Shaping a nanobody for a bacterial helix-turn-helix protein

How does a binder hold a largely helical surface where hydrophobic side chains lie among charges of both signs? Covering nonpolar surface generally helps, but taking water from a charged group costs energy unless a partner replaces it. That is the problem a nanobody faces on this target, a bacterial helix-turn-helix domain-containing protein.

Target sequence: MSDQPDEILTIDEVAAFLKAGKRTVYRLAASGKLPAFKLGGTWRFRRSDLDQWIASRVGKAMVDDDEGAE

Starting nanobody: QVQLVESGGGLVQPGGSLRLSCAASGFSLSDAFMTWVRQAPGKGPEWIAVILGDYSLFRTDSTKGRFTISRDNAKNTLYLQMTSLKPEDTALYYCAKDDLLNEALDYRGPGTQVTVSS

Co-folded model of the target and the binder:
Amino acid sequence: MSDQPDEILTIDEVAAFLKAGKRTVYRLAASGKLPAFKLGGTWRFRRSDLDQWIASRVGKAMVDDDEGAE
Amino acid sequence: QVQLVESGGGLVQPGGSLRLSCAASGFSLSDAFMTWVRQAPGKGPEWIAVILGDYSLFRTDSTKGRFTISRDNAKNTLYLQMTSLKPEDTALYYCAKDDLLNEALDYRGPGTQVTVSS
């Protein structure tokens, strides 16, 4: 498959995906810290946005830690 | 207490293969984001792949096409299968327990050296 279809996830699916509590996912979405959009008054998430969010947070962990950890 | 111990590195020729292991203790690998990181001489650390449960993500398409990340829950051990190795893959490889919610690596191992040289 050259391109994956962009899957749309619910709060429950994102909580399972991240192994986090639903309240945590809701707070991250509502505060703008987790990329999300509203559809019919409920939060929705694109899988591609979640992948980019994960890559960004792993990358920030590299920057915020000591470089060249021995 | 949490410990991570990598093994499986060594000297290989270009095109060769290695399987790295990361033995974890003090927590269950199935409950944590785990990251393989490498650091080449004179460069900063570079994350390669992250895994949680059945989810995984590679930082670049190049390593995605040559490397496979996996886990054995019974042995609480993380693996990085590397194939088609290139001299630019030469680095110290280590695993880390990643806390994505706090943008921090909680723990890391001492690493295992991979050297790809003709």

All structures and outcomes here come from a structure prediction model, and nothing is measured. Numbering runs sequentially along each chain, without an antibody scheme. Mutations are always in the nanobody, and target residues are identified as such. Each variant is built on and compared with the baseline, the best design so far.

1. Q: V50 in CDR2 grazes target I54, and L101 in CDR3 makes a backbone hydrogen bond to target R57. What does V50Y+L101E do? A: It ranks lower, so the starting design remains the baseline. The model cannot place this variant reliably, and either the larger ring or the new charge could be responsible.

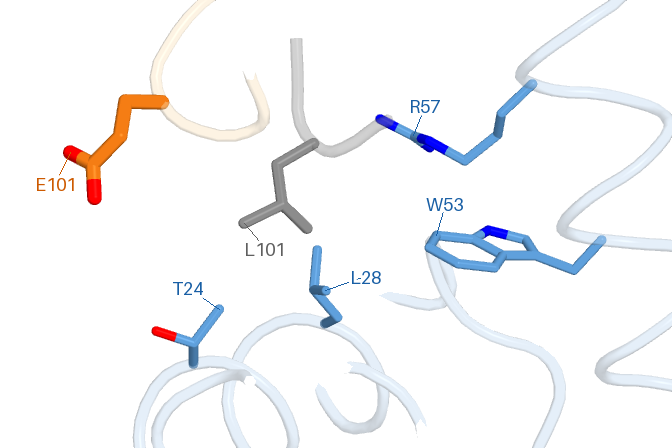
L101E overlaid on the baseline pose, with the old side chain gray, the new one orange, and target T24, L28, W53 and R57 blue. Only one of the repeated predictions is pictured each time, with dashes for its possible hydrogen bonds; the discussion ignores those that don't recur across predictions.

2. Q: Y55 in CDR2 lies against target F17, D51 and I54, hydrogen bonding to that aspartate, while L105 in CDR3 touches target M62. How does Y55D+L105G fare? A: It is a predicted loss and is dropped. No dependable pose emerges. Both mutations remove nonpolar surface, and the new aspartate may repel target D51, but their effects cannot be separated.

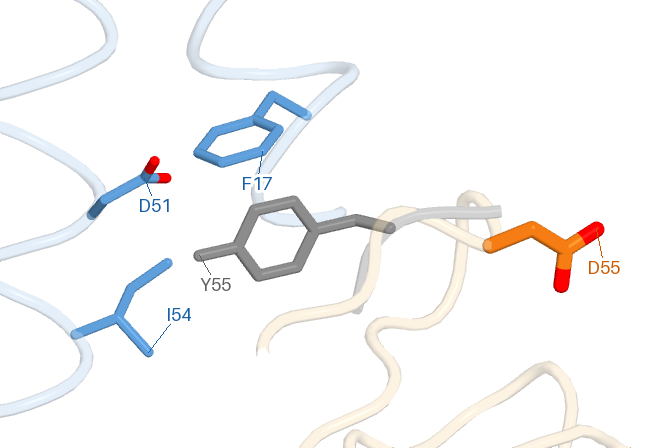
Y55D overlaid on the baseline pose, beside target F17, D51 and I54.

3. Q: L101 bonds to target R57 through its backbone. What happens with L101D alone? A: It scores below the baseline and is discarded. Its placement is uncertain. Aspartate has the same backbone groups, so the side chain probably matters too: a nearby arginine does not guarantee a good home for an acid.

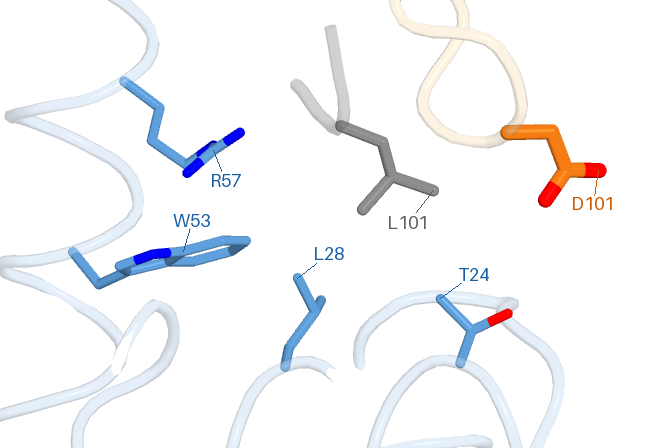
L101D overlaid on the baseline pose, with target L28, W53 and R57.

4. Q: Next to L101 and its backbone bond, N102 just brushes target R57. What about L101Q+N102E? A: The pair is computed to be unfavorable, and the baseline stands. The model settles on no clear arrangement. Polarity at 101 may be costly even without charge, though the added glutamate could equally explain the result.

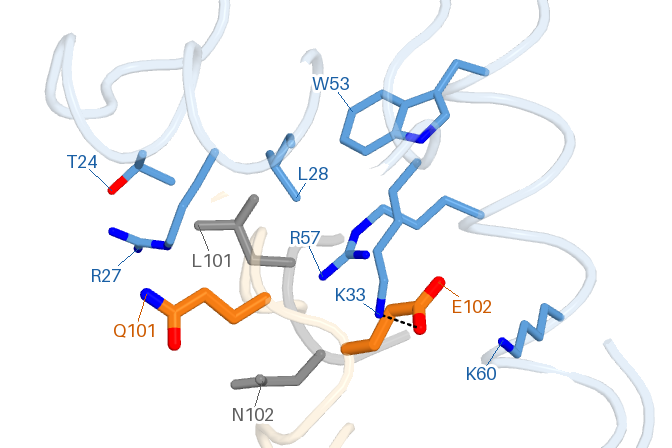
L101Q+N102E, with target residues including L28, W53, R57 and K60.

5. Q: F33 in CDR1 rests on target L18 and I54, whereas G53 in CDR2 has no lasting target contact. Where does F33L+G53Y land? A: It ranks lower and is set aside. With no trustworthy pose, we can only suggest that leucine covers less than the aromatic ring, or that the loop needs glycine's small size and flexibility.

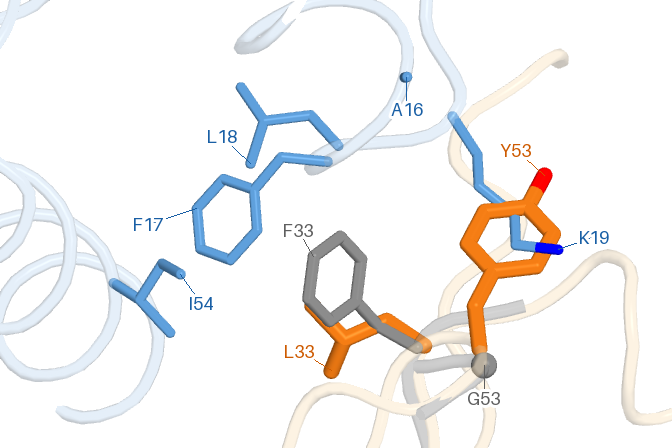
F33L+G53Y overlaid on the baseline pose, near target F17, L18, K19 and I54.

6. Q: L100 in CDR3 nestles against target I54, R57 and V58, with a backbone hydrogen bond to the arginine. What follows from L100D? A: A predicted loss, so leucine stays. The new contacts are unresolved, but putting a carboxylate among hydrophobic side chains probably costs more than attraction to the arginine repays.

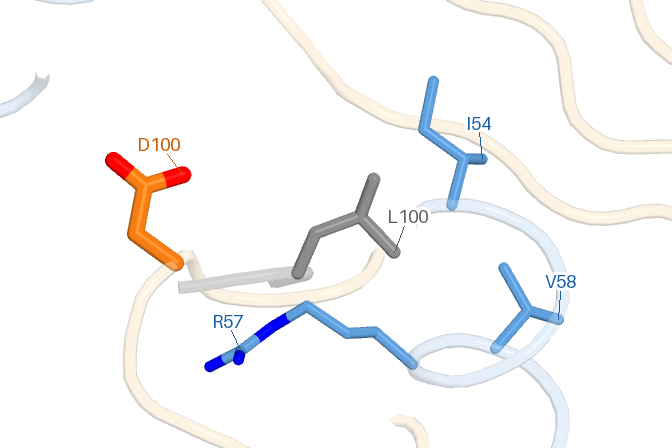
L100D overlaid on the baseline pose, with target I54, R57 and V58.

7. Q: Return to L101, with its backbone bond to target R57. How does L101M compare? A: It ranks about level and is not adopted. Its pose is also uncertain, so contacts cannot explain the tie. Beside the other variants at 101, it suggests a preference for a nonpolar side chain.

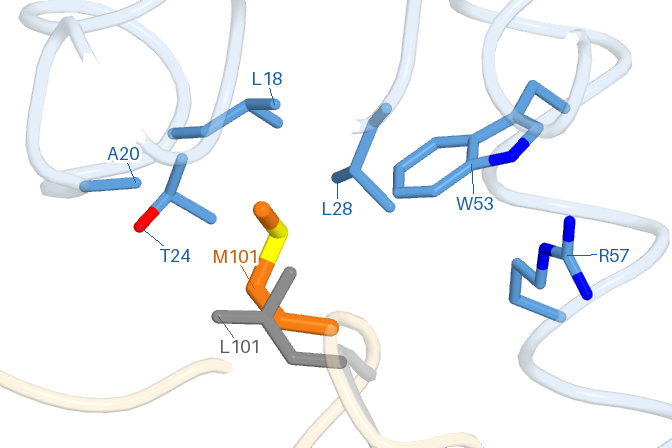
L101M, with target L18, A20, T24, L28, W53 and R57.

8. Q: L100 contacts target I54, R57 and V58, and L105 meets target M62. What does L100S+L105Y bring? A: It scores below the baseline, and both leucines remain. No convincing complex is predicted. Serine may give up useful hydrophobic contact, or tyrosine may fit poorly.

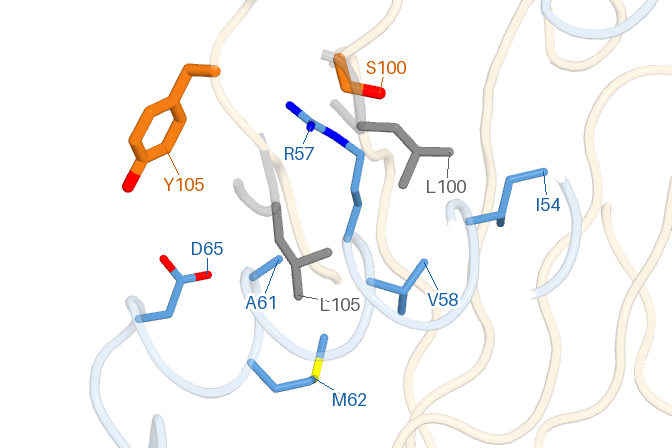
L100S+L105Y overlaid on the baseline pose, near target I54, R57, V58 and M62.

9. Q: E103 in CDR3 touches target R57 and K60, forming a salt bridge with the arginine while sitting near the like charge of target D64. What does E103D change? A: The ranking hardly moves, and the baseline is retained. Aspartate keeps the salt bridge but loses both the packing and the close approach to target D64, changes that may be minor or may cancel.

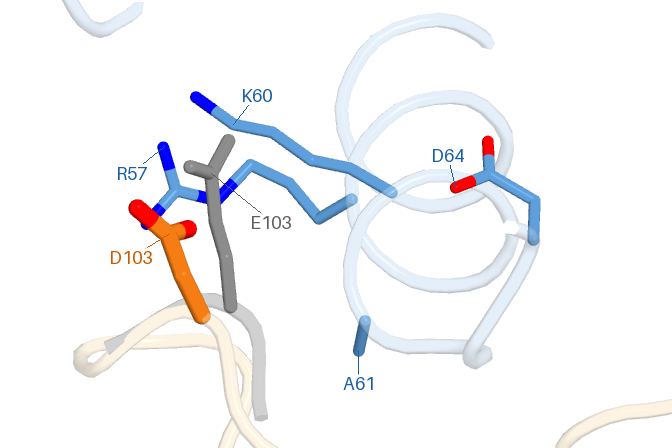
E103D, with target R57, K60, A61 and D64.

10. Q: E103Q removes the charge that pairs with target R57 and lies near target D64. What is the result? A: Essentially a tie, leaving the baseline in place. Glutamine still leans on target R57, without a salt bridge. That bridge seems to offer little net benefit, perhaps because the neighboring acid offsets it.

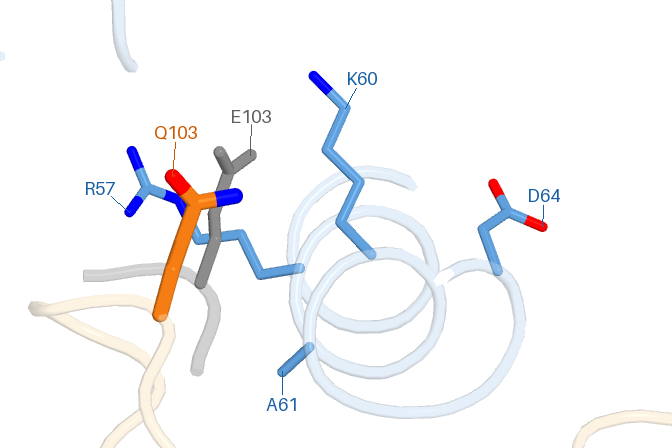
E103Q, with target R57, K60, A61 and D64.

11. Q: In CDR3, E103 pairs with target R57, A104 skims target A61, and L105 contacts target M62. How does E103G+A104R+L105I fare? A: It is a predicted gain, and all three mutations enter the baseline. G103 and R104 touch the target only lightly. I105 keeps the contact with target M62 and adds packing and a backbone hydrogen bond to target D65. The loop may sit better along the helix, though no single mutation can take the credit.

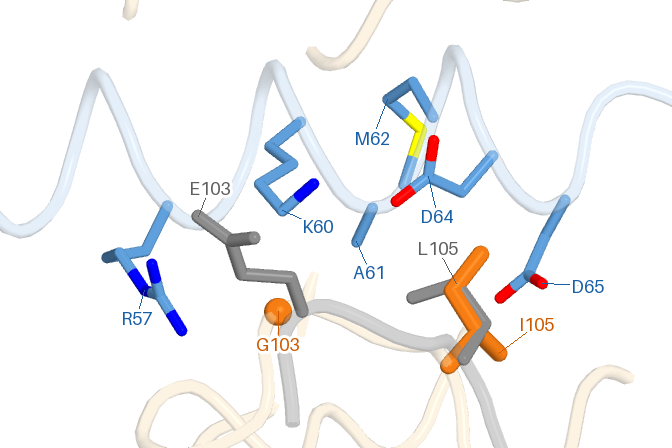
E103G and L105I, with target R57, K60, A61, M62, D64 and D65.

12. Q: T35 in CDR1 makes glancing contact with target V58. What does T35I do? A: It is computed to be unfavorable, so threonine stays. There is no reliable pose to explain why. Threonine's smaller size or its hydroxyl may suit the nanobody's own structure here.

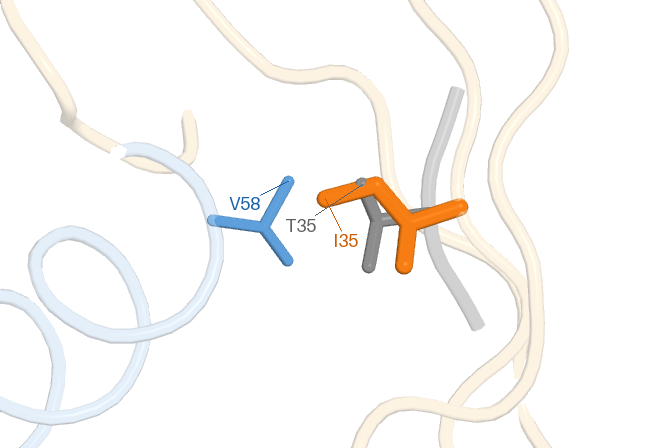
T35I beside target V58.

13. Q: L100 lies against target I54, R57 and V58, its backbone bonded to the arginine. What comes of L100V? A: It ranks higher and becomes the baseline. Valine keeps the backbone bond and contacts target W53 and I54. Elsewhere, L52 gains contact with target L18, I105 touches target G59, and D98 hydrogen bonds to that glycine's backbone. D31 loses a salt bridge to target K19, while V37 and W47 lose contact with target M62. The shorter, still hydrophobic side chain appears to let the whole interface resettle.

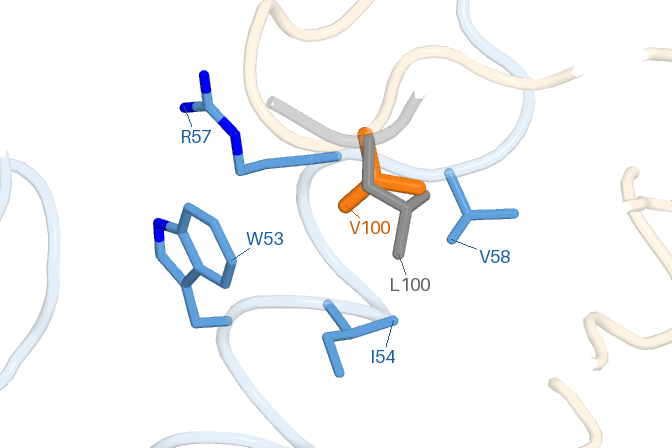
L100V, with target W53, I54, R57 and V58.

14. Q: S56 in CDR2 has no consistent contact with the target. What is the effect of S56T? A: A large predicted loss, and serine is kept. The variant cannot be placed with confidence, and contacts offer no explanation. Threonine's branching might disturb the loop that presents Y55 and L57.

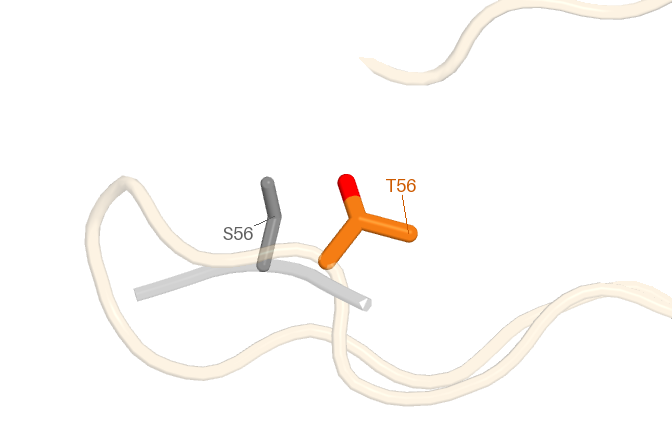
S56T, with no target residue close enough to draw.

15. Q: L52 in CDR2 rests on target L18 and K19, and D98 in CDR3 hydrogen bonds to the backbone of target G59. Where does L52Q+D98V land? A: It scores far above the baseline, and both mutations are carried forward. Q52 only grazes target F17 and K19, as V98 does target V58 and A61. However, D31 regains its salt bridge to target K19, F33 reaches target F17, and V37 returns to target M62. Contacts of V100, L101 and I105 with target I54, W53 and G59, respectively, disappear. The benefit may be indirect, through better seating or removal of a partly buried charge, and neither mutation is tested alone.

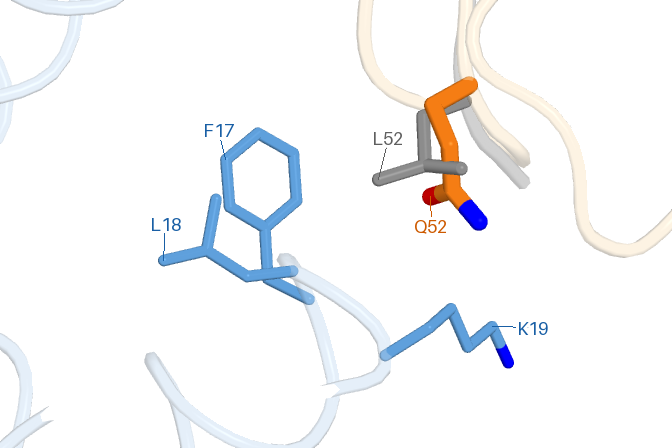
L52Q, with target F17, L18 and K19.

16. Q: G103 now shares a backbone-to-backbone hydrogen bond with target A61. What happens with G103W? A: It ranks far lower, so glycine remains. Tryptophan lies against target R57 and K60, but V100 loses its packing with target W53 and R57, and the bridge from D31 to target K19 breaks. So bulky a ring probably pushes the loop out of position.

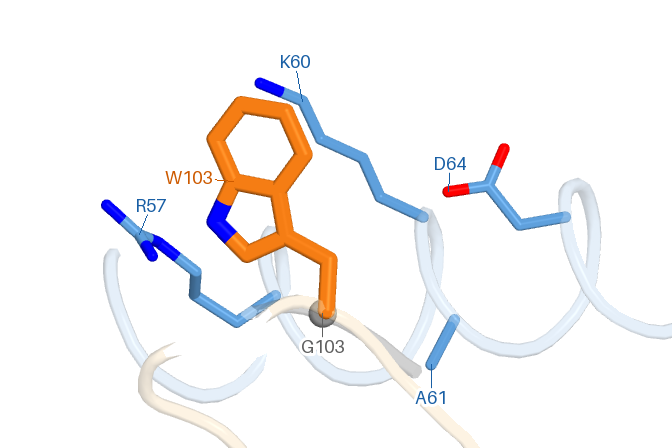
G103W, with target R57, K60, A61 and D64.

17. Q: T35 brushes target V58, V50 sits against it, and Y55 covers target F17 and I54 while hydrogen bonding to target D51. How does T35I+V50I+Y55D compare? A: It is computed to be strongly unfavorable and is dropped. Both isoleucines contact target V58, and I35 also reaches target M62, but D55 has no stable partner. Although some packing appears elsewhere, the links from D31, L57 and G103 to target K19, A55 and A61, respectively, are lost. Losing the tyrosine is a plausible cause, but T35I is also unfavorable alone in variant 12.

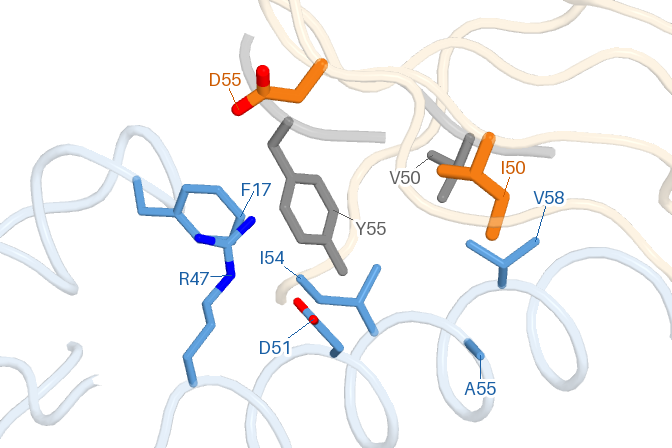
Y55D and V50I, with target F17, R47, D51, I54, A55 and V58.

18. Q: F33 contacts target F17, L18 and I54, while Y55 touches target F17 and I54 and bonds to target D51. What does F33K+Y55F do? A: It scores below the baseline and is not kept. K33 retains only target L18. F55 meets target F17, R47, D51 and I54, without the hydrogen bond. Q52 gains a bond to the backbone of target F17, and V100 regains target I54, but these apparently cannot offset losing the ring at 33, the hydroxyl at 55, or both.

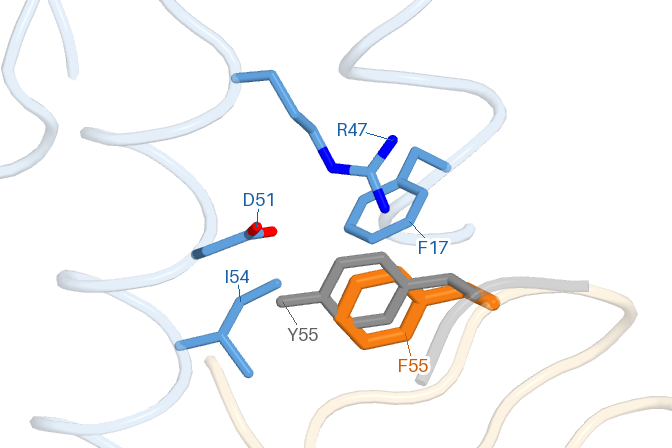
Y55F, with target F17, R47, D51 and I54.

The best design overall is variant 15, carrying L52Q+D98V+L100V+E103G+A104R+L105I. It ranks far higher than the start, and its interface is predicted with moderate confidence.

Final sequence: QVQLVESGGGLVQPGGSLRLSCAASGFSLSDAFMTWVRQAPGKGPEWIAVIQGDYSLFRTDSTKGRFTISRDNAKNTLYLQMTSLKPEDTALYYCAKVDVLNGRIDYRGPGTQVTVSS

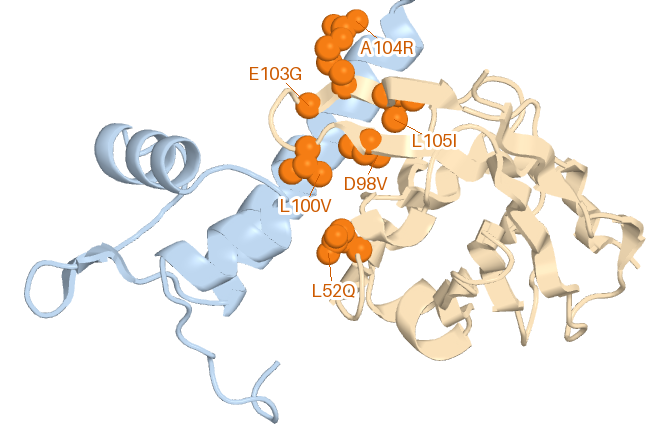
The final complex, with the target pale blue, the nanobody pale orange, and side chains that differ from the start as orange spheres.

What, then, does this target want? The predictions favor hydrophobic cover with a few well-placed polar contacts. Aromatic F33 and Y55 together cover target F17, L18 and I54, and the tyrosine also hydrogen bonds to target D51. L57 and V50, with framework residues V37, P45 and W47, extend that cover across target A55, V58 and M62. Salt bridges join D31 to target K19 and R108 to target D65, though neither is tested directly.

In CDR3, the predictions favor compact, hydrophobic valine at 100, against target W53 and R57, and a nonpolar residue such as leucine or methionine at 101. The backbone from V100 to G103 hydrogen bonds to target R57, K60 and A61, while I105 lies along target A61, M62 and D65. G103, R104 and I105 are supported only as a group, as are Q52 and V98.

The predictions argue against aspartate at 100 or 101, tryptophan at 103, isoleucine at 35 and threonine at 56. Variants replacing F33 or Y55 also rank lower, although always with other mutations present. What seems to count is how the loops fit as a whole, more than any extra contact made by one side chain.